Sequence variants of a nanobody against chloroplast ribosomal protein L16

The target was the chloroplastic 50S ribosomal protein L16 from Mesangiospermae: MKGISYRGNHICFGRYALQALEPAWITSRQIEAGRRTMSRNVRRGGQIWVRIFPDKPITVKPTETRMGSGKGSPEYWVAVVKPGRILYEMGGVTENIARKAISIAASKMPIRTQFIISG

The starting binder was a nanobody of 121 residues: QVQLQESGGGLVQPGGSLRLSCAASGFTVRTAALSWVRQAPGEGREWVSSIYGPDSYTWYADSVKGRFTIARDNVKNTLYLLMDSLKSDDTAVYYCAKQSLDSEFDRYSYWGQGTQVTVSS

Backbone model:
């Protein structure tokens, strides 16, 4: 299904968001780390939307040591993120809580990001 | 072991052109996530352009769009930045960088030593 949010660079669900400023492959591990961190800091009543999905498999070239098998198996799953993409959204919390939670999630991302507020 | 080595920098007049090269070893450029990042004197690092393979997704910062072209030669295992219509604002040390998928929180885990580009009349 194309465009979960119709426009990947716009806030669609919450009031606050984390937006990418650089392109990246963001691994499923990184996405979950960010989500868990935000969930811990939101407490009751907050809602989190994860706006990216790691649908691209990446096969890593074997190391210098020969492997007996495993050729072509994906080692990582990544979301392909371009500048401007919304990574997470949050609602149902105060701005102070959102800034804190999203700031910590930003530290789990491999790229520069920014906190943004809907309208 | 991953290594990146930039070359091709130099002094050029405004409006001029340069081609930067980044020789890579220890990994295949075709399938890697690679970027050019620059740092002007006294400033932080600024992302310039990226190419992510194997699908060859390319992106450019607004400040260089239309003037710079990122490319790679998979046979020579080399990343390029073709710079046209250079301005004094493009003066910086240019680095090539590789995203590590096994790095916890670094944006770019492997960097070259950089090559100086100076644009002055």
């Amino acid at each position: 299904m194309k465009g979960i949010s119709y426009r990947g660079n716009h806030i669609c669900f919450g009031r606050y968001a984390l937006q990418a400023l650089e392109p990246a492959w963001i691994t499923s591990r990184q996405i979950e780390a960010g989500r868990r961190t935000m969930s811990r800091n939101v407490r009751r009543g907050g809602q989190i939307w994860v706006r990216i999905f790691p649908d691209k498999p990446i096969t890593v070239k074997p190391t210098e040591t020969r492997m007996g098998s495993g050729k072509g198996s994906p080692e990582y799953w990544v979301a392909v993120v371009k500048p401007g993409r919304i990574l997470y959204e949050m609602g149902g919390v105060t701005e102070n809580i959102a800034r804190k939670a999203i700031s910590i999630a930003a530290s789990k991302m491999p790229i520069r990001t920014q906190f943004i507020i809907s309208g | 072991q991953v290594q990146l080595q930039e070359s091709g920098g130099g002094l050029v007049q405004p409006g001029g052109s340069l081609r930067l090269s980044c020789a890579a070893s220890g990994f295949t450029v075709r399938t890697a996530a690679l970027s050019w990042v620059r740092q002007a004197p006294g400033e932080g690092r600024e992302w310039v352009s990226s190419i992510y393979g194997p699908d060859s997704y390319t992106w450019y910062a607004d400040s260089v769009k239309g003037r710079f072209t990122i490319a790679r030669d998979n046979v020579k295992n080399t990343l390029y930045l073709l710079m046209d219509s250079l301005k004094s604002d493009d003066t910086a040390v240019y680095y090539c960088a590789k995203q590590s998928l096994d790095s916890e929180f670094d944006r770019y885990s492997y960097w070259g030593q950089g090559t100086q580009v100076t644009v002055s009349s």

Residues are numbered sequentially along each chain, without an antibody numbering scheme. All structures and binding effects were predicted by computation, and none was measured.

The site centred on target residues E22 to T27, where a loop runs into a strand. The binder's A33 in CDR1, Y52 in CDR2 and L101 in CDR3 gathered around target W25, while its Y52 and Q99 hydrogen-bonded to the target backbone. Binder W47 and W59 lay against target P23 and P83. Elsewhere, binder D55 paired with target K56, and binder F105 rested on target K108.

Y52A+Y57D, applied to the starting nanobody, yielded a binder predicted to be about equivalent. Binder Y52 had covered target P23, A24 and W25 and hydrogen-bonded to the P23 backbone, whereas alanine reached only W25. Binder Y57 had merely grazed target V80, and aspartate made no lasting contact. The contacts did not explain why losing the ring at 52 cost so little. The start remained the working design.

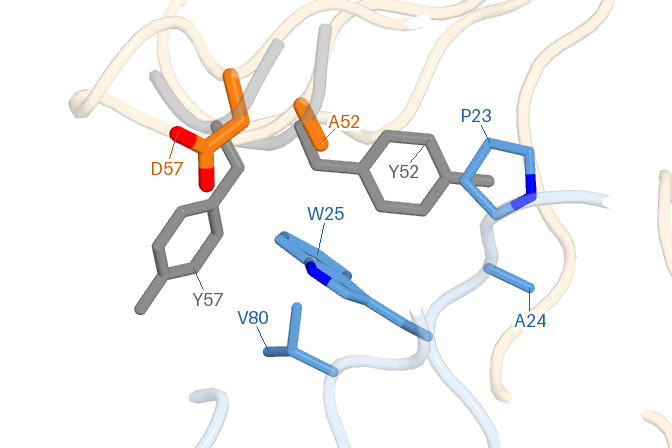
Y52A+Y57D beside target P23, A24, W25 and V80, with old side chains in gray, new ones in orange and target residues in blue. In every panel, a dashed line is a polar contact in that particular model; the discussion ignores those that don't recur across predictions.

D55W appeared to compromise predicted binding. The aspartate had formed a salt bridge with target K56, which a bulky, uncharged indole cannot do. Losing that pairing was a plausible cause, although the variant could not be placed reliably on the target.

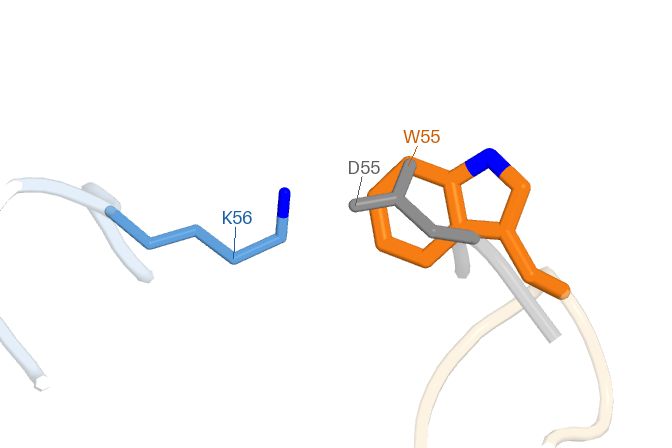
D55W shown with target K56.

For the Q99D variant, the computed affinity declined sharply. No dependable structure emerged, but the glutamine had hydrogen-bonded to the backbone of target W25. Aspartate is shorter, charged and lacks a side-chain donor, so it probably could not take over that role.

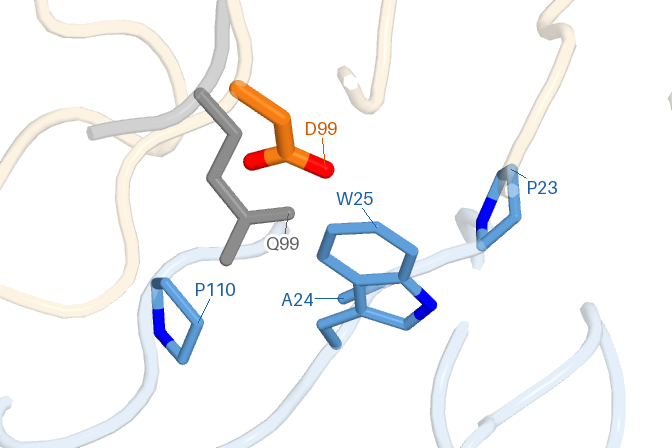
Q99D laid onto the earlier design's pose, with target P23, A24, W25 and P110.

In the model, S50D+Y52L probably lowered affinity for the target. Binder S50 had just brushed target P23, beside the stretch covered by binder Y52. A charge near that nonpolar surface, or a branched side chain in place of the ring, may have fitted poorly. The geometry was uncertain, and the two effects could not be separated.

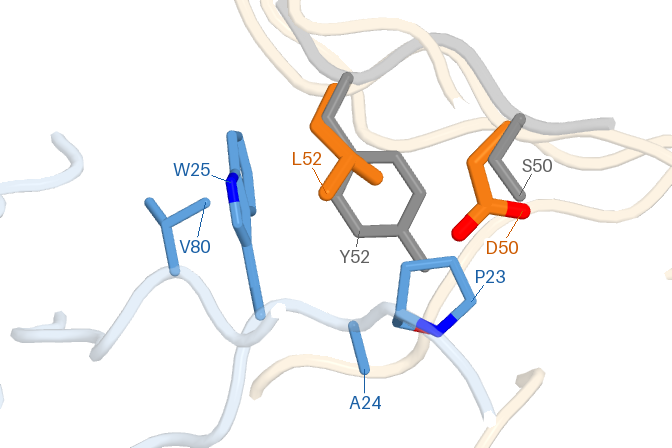
S50D+Y52L near target P23, A24, W25 and V80.

Y52G yielded a much looser binder in the prediction, with no trustworthy bound arrangement. Glycine leaves no side chain to cover target P23, A24 and W25. Since alanine had been tolerated alongside Y57D, losing the ring may not have been the whole story, and extra flexibility in CDR2 could have contributed.

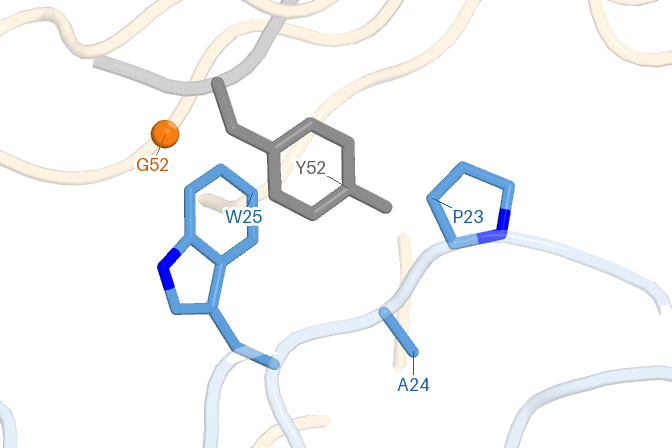
Y52G beside target P23, A24 and W25.

Y52F appeared to boost modelled binding, and this variant became the working design. Phenylalanine kept the ring against target P23, A24 and W25 while giving up the hydrogen bond to the P23 backbone. A hydroxyl has to shed water on entering an interface, and this one perhaps did not earn that cost back.

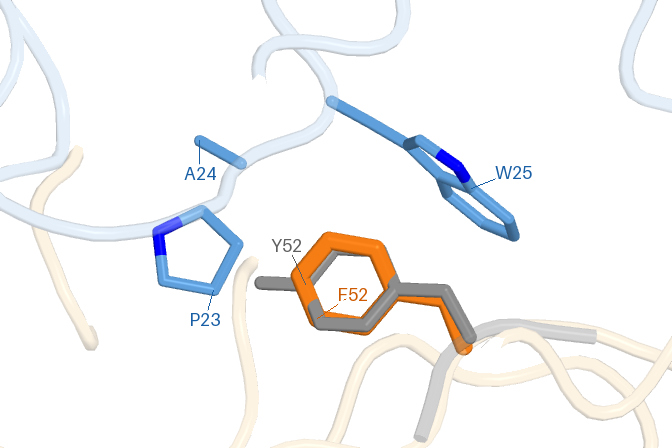
Y52F with target P23, A24 and W25.

With W59M+F105Y, the predicted affinity declined relative to the new working design. Binder W59 had spanned target P23, V80, K82 and P83, but the narrower methionine retained only P23. Tyrosine at 105 failed to hold the contact that phenylalanine had made with target K108. Either loss of packing could have been responsible.

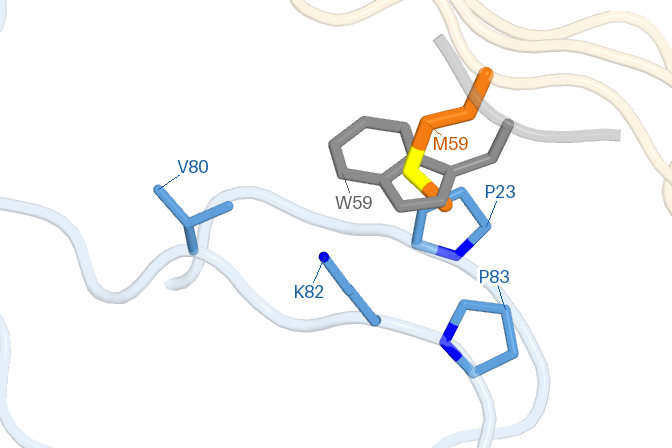
W59M with target P23, V80, K82 and P83.

According to the model, Q99W+Y108G probably lowered affinity by a wide margin. In the working design, Q99 hydrogen-bonded to the backbone of target W25 and lay against W25 and P110, while binder Y108 hydrogen-bonded to target E22. The edits replaced both polar partners and put a large ring at 99. Without a credible pose, neither could be singled out.

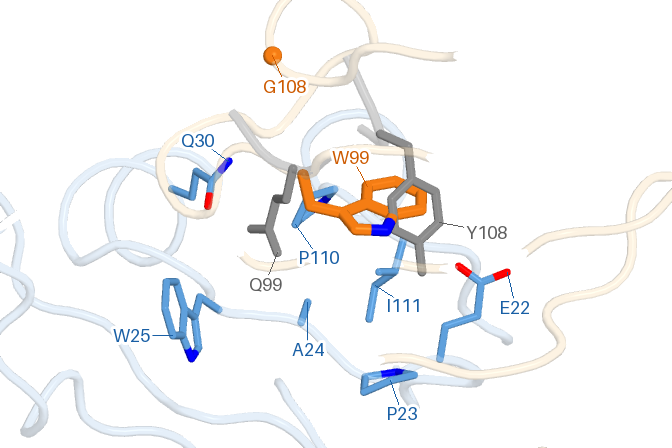
Q99W+Y108G laid onto the earlier design's pose, with target E22, P23, A24, W25, Q30, P110 and I111.

F52M+D102P gave a binder expected to be far looser, and its placement was unresolved. Flexible methionine may have covered target P23, A24 and W25 less well than the flat ring. Binder D102 had only skimmed target Y76, but proline restricts the backbone and could have distorted CDR3 next to L101.

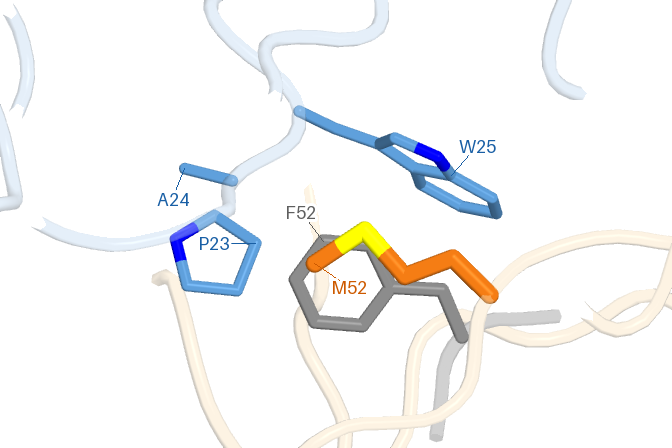
F52M beside target P23, A24 and W25.

G53D+F105W appeared to be neutral in the calculation. Where binder G53 had scarcely met target W25, aspartate leaned on it and formed a salt bridge with target K56. Tryptophan at 105 stayed on target K108, and binder L101 and E104 picked up target V78 and R29, respectively. The added contacts brought no evident benefit, perhaps because desolvating the new charge offset them, and the edits were not kept.

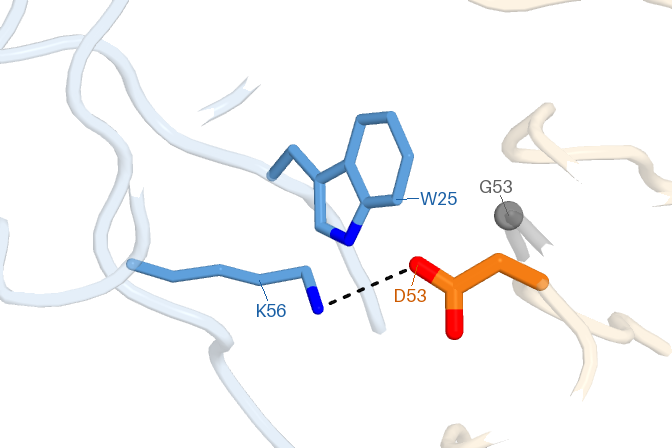
G53D with target W25 and K56.

For the Y57Q+D106G variant, the predicted affinity improved, and both edits joined Y52F in the working design. Binder position 57 went from no stable contact to a glancing one with target V80. Position 106, previously just within reach of target P110, now brushed M109 too. Such faint contacts did not explain the gain. Glycine might have let CDR3 settle more comfortably, but neither edit was tested alone.

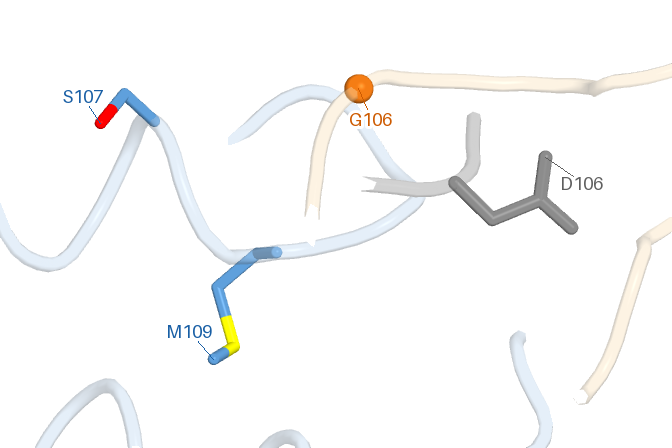
D106G with the old binder laid onto the new pose, near target S107 and M109.

As modelled, W59D probably lowered affinity. Aspartate kept contact with target P23 and made a salt bridge to K82, but lost the indole's packing across V80, K82 and P83. Together with the methionine variant, this suggested that the patch favored broad nonpolar coverage, including along the lysine's aliphatic stem, over a charge pair.

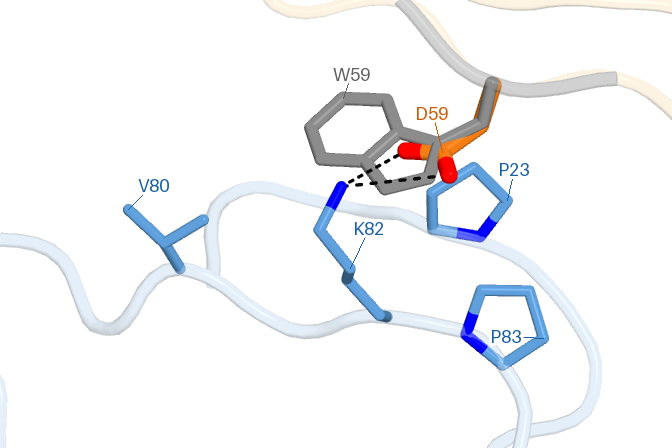
W59D with target P23, V80, K82 and P83.

R107I yielded a binder computed to be on a par with the working design. The arginine had made only marginal contact with target M109 and P110, whereas isoleucine nestled against target I26, Q30 and P110. A hydrophobic side chain seemed to fit there without offering a net advantage, and arginine stayed.

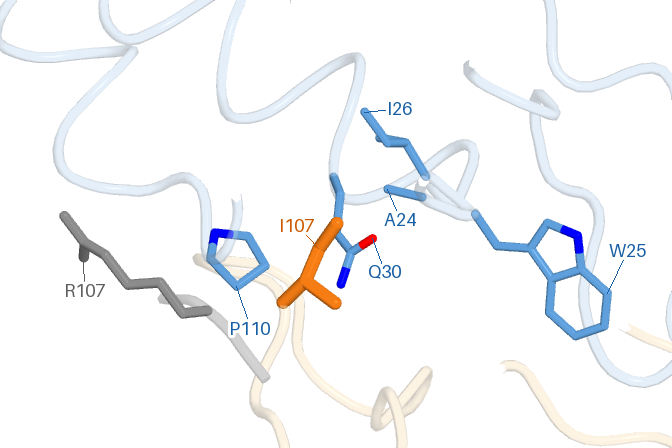
R107I with the old binder laid onto the new pose, among target A24, W25, I26, Q30 and P110.

F52I+Q57Y appeared to compromise predicted binding severely. Isoleucine still met target P23, A24 and W25, and the restored tyrosine at 57 settled on target V80, but the backbone hydrogen bond linking binder S103 to target Q30 was lost. A beta-branched side chain may have reached the same residues with a poorer fit and shifted the binder, although the tyrosine could also have played a part.

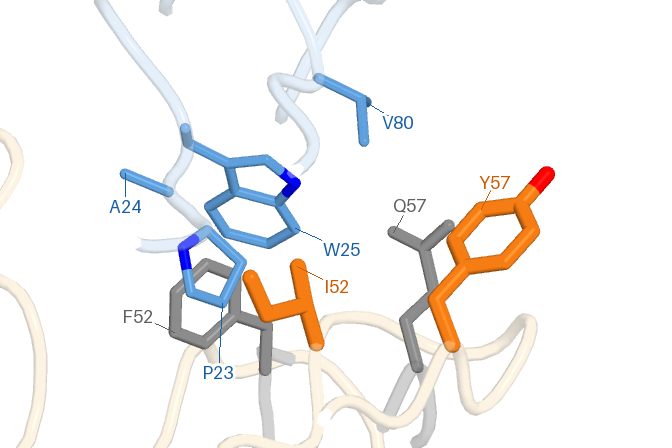
F52I+Q57Y with target P23, A24, W25 and V80.

For the A33Y variant, the expected affinity fell steeply, and no convincing complex was obtained. The alanine's methyl group had sat directly against target W25, which binder F52, Q99 and L101 also surrounded. There was probably no room for a tyrosine ring.

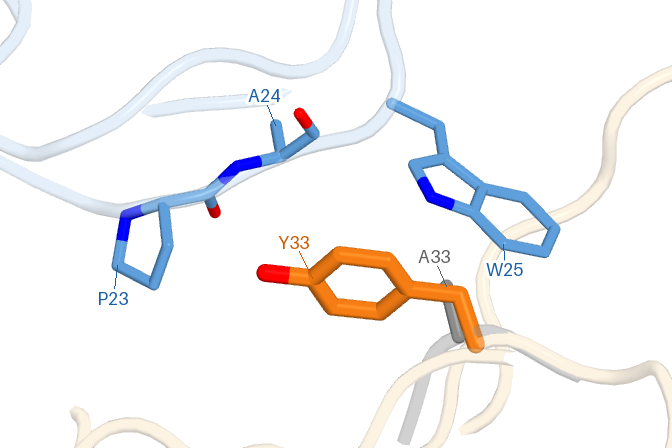
A33Y beside target P23, A24 and W25.

In the model, Q99F+L101V probably reduced affinity. Phenylalanine found packing against target A24, P110 and I111 but gave up the glutamine's hydrogen bond and contact with W25. The shorter valine kept target T27 and Y76 while also losing W25. The new nonpolar contacts apparently did not compensate for both side chains withdrawing from that tryptophan.

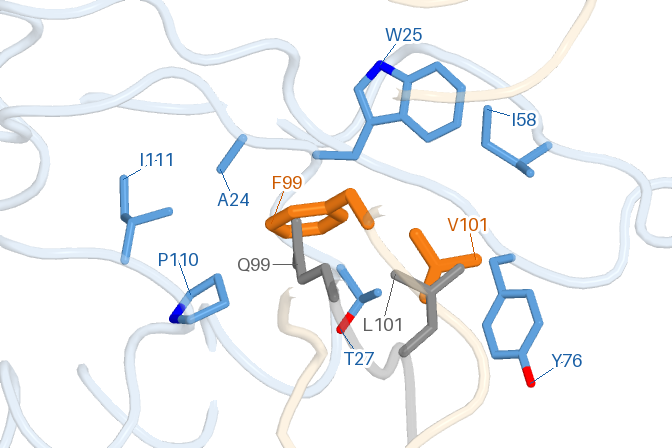
Q99F+L101V with target A24, W25, T27, I58, Y76, P110 and I111.

The best design overall carried Y52F+Y57Q+D106G. It was predicted to bind far better than the start, with moderate confidence in the modelled interface.

Its sequence was: QVQLQESGGGLVQPGGSLRLSCAASGFTVRTAALSWVRQAPGEGREWVSSIFGPDSQTWYADSVKGRFTIARDNVKNTLYLLMDSLKSDDTAVYYCAKQSLDSEFGRYSYWGQGTQVTVSS

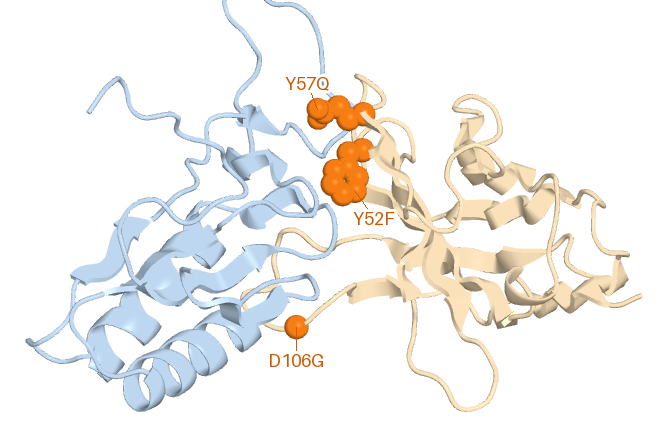
The whole final complex, with the target in pale blue, the binder in pale orange and the side chains that differ from the start as orange spheres.

Taken together, the predictions favored a binder that fitted closely around target W25 and covered the neighbouring P23 patch. On the binder, that meant a small residue at 33, phenylalanine at 52, a broad tryptophan at 59, glutamine at 99 to bond with the target backbone, and aspartate at 55 facing target K56. Glutamine at 57 and glycine at 106 were favored as a pair. Binder W47, L101, S103, F105 and Y108 completed the interface, though their individual contributions were not isolated.

The predictions argued against bulk at 33, glycine at 52, and giving up the charge at 55, the indole at 59 or the amide at 99. Leucine, methionine and isoleucine at 52 all occurred in poorer variants and alanine in a neutral one, each with a second edit, so the need for a ring there remained an inference. Added salt bridges or packing did not reliably improve predicted binding, and did not make up for lost contacts at the centre of the site.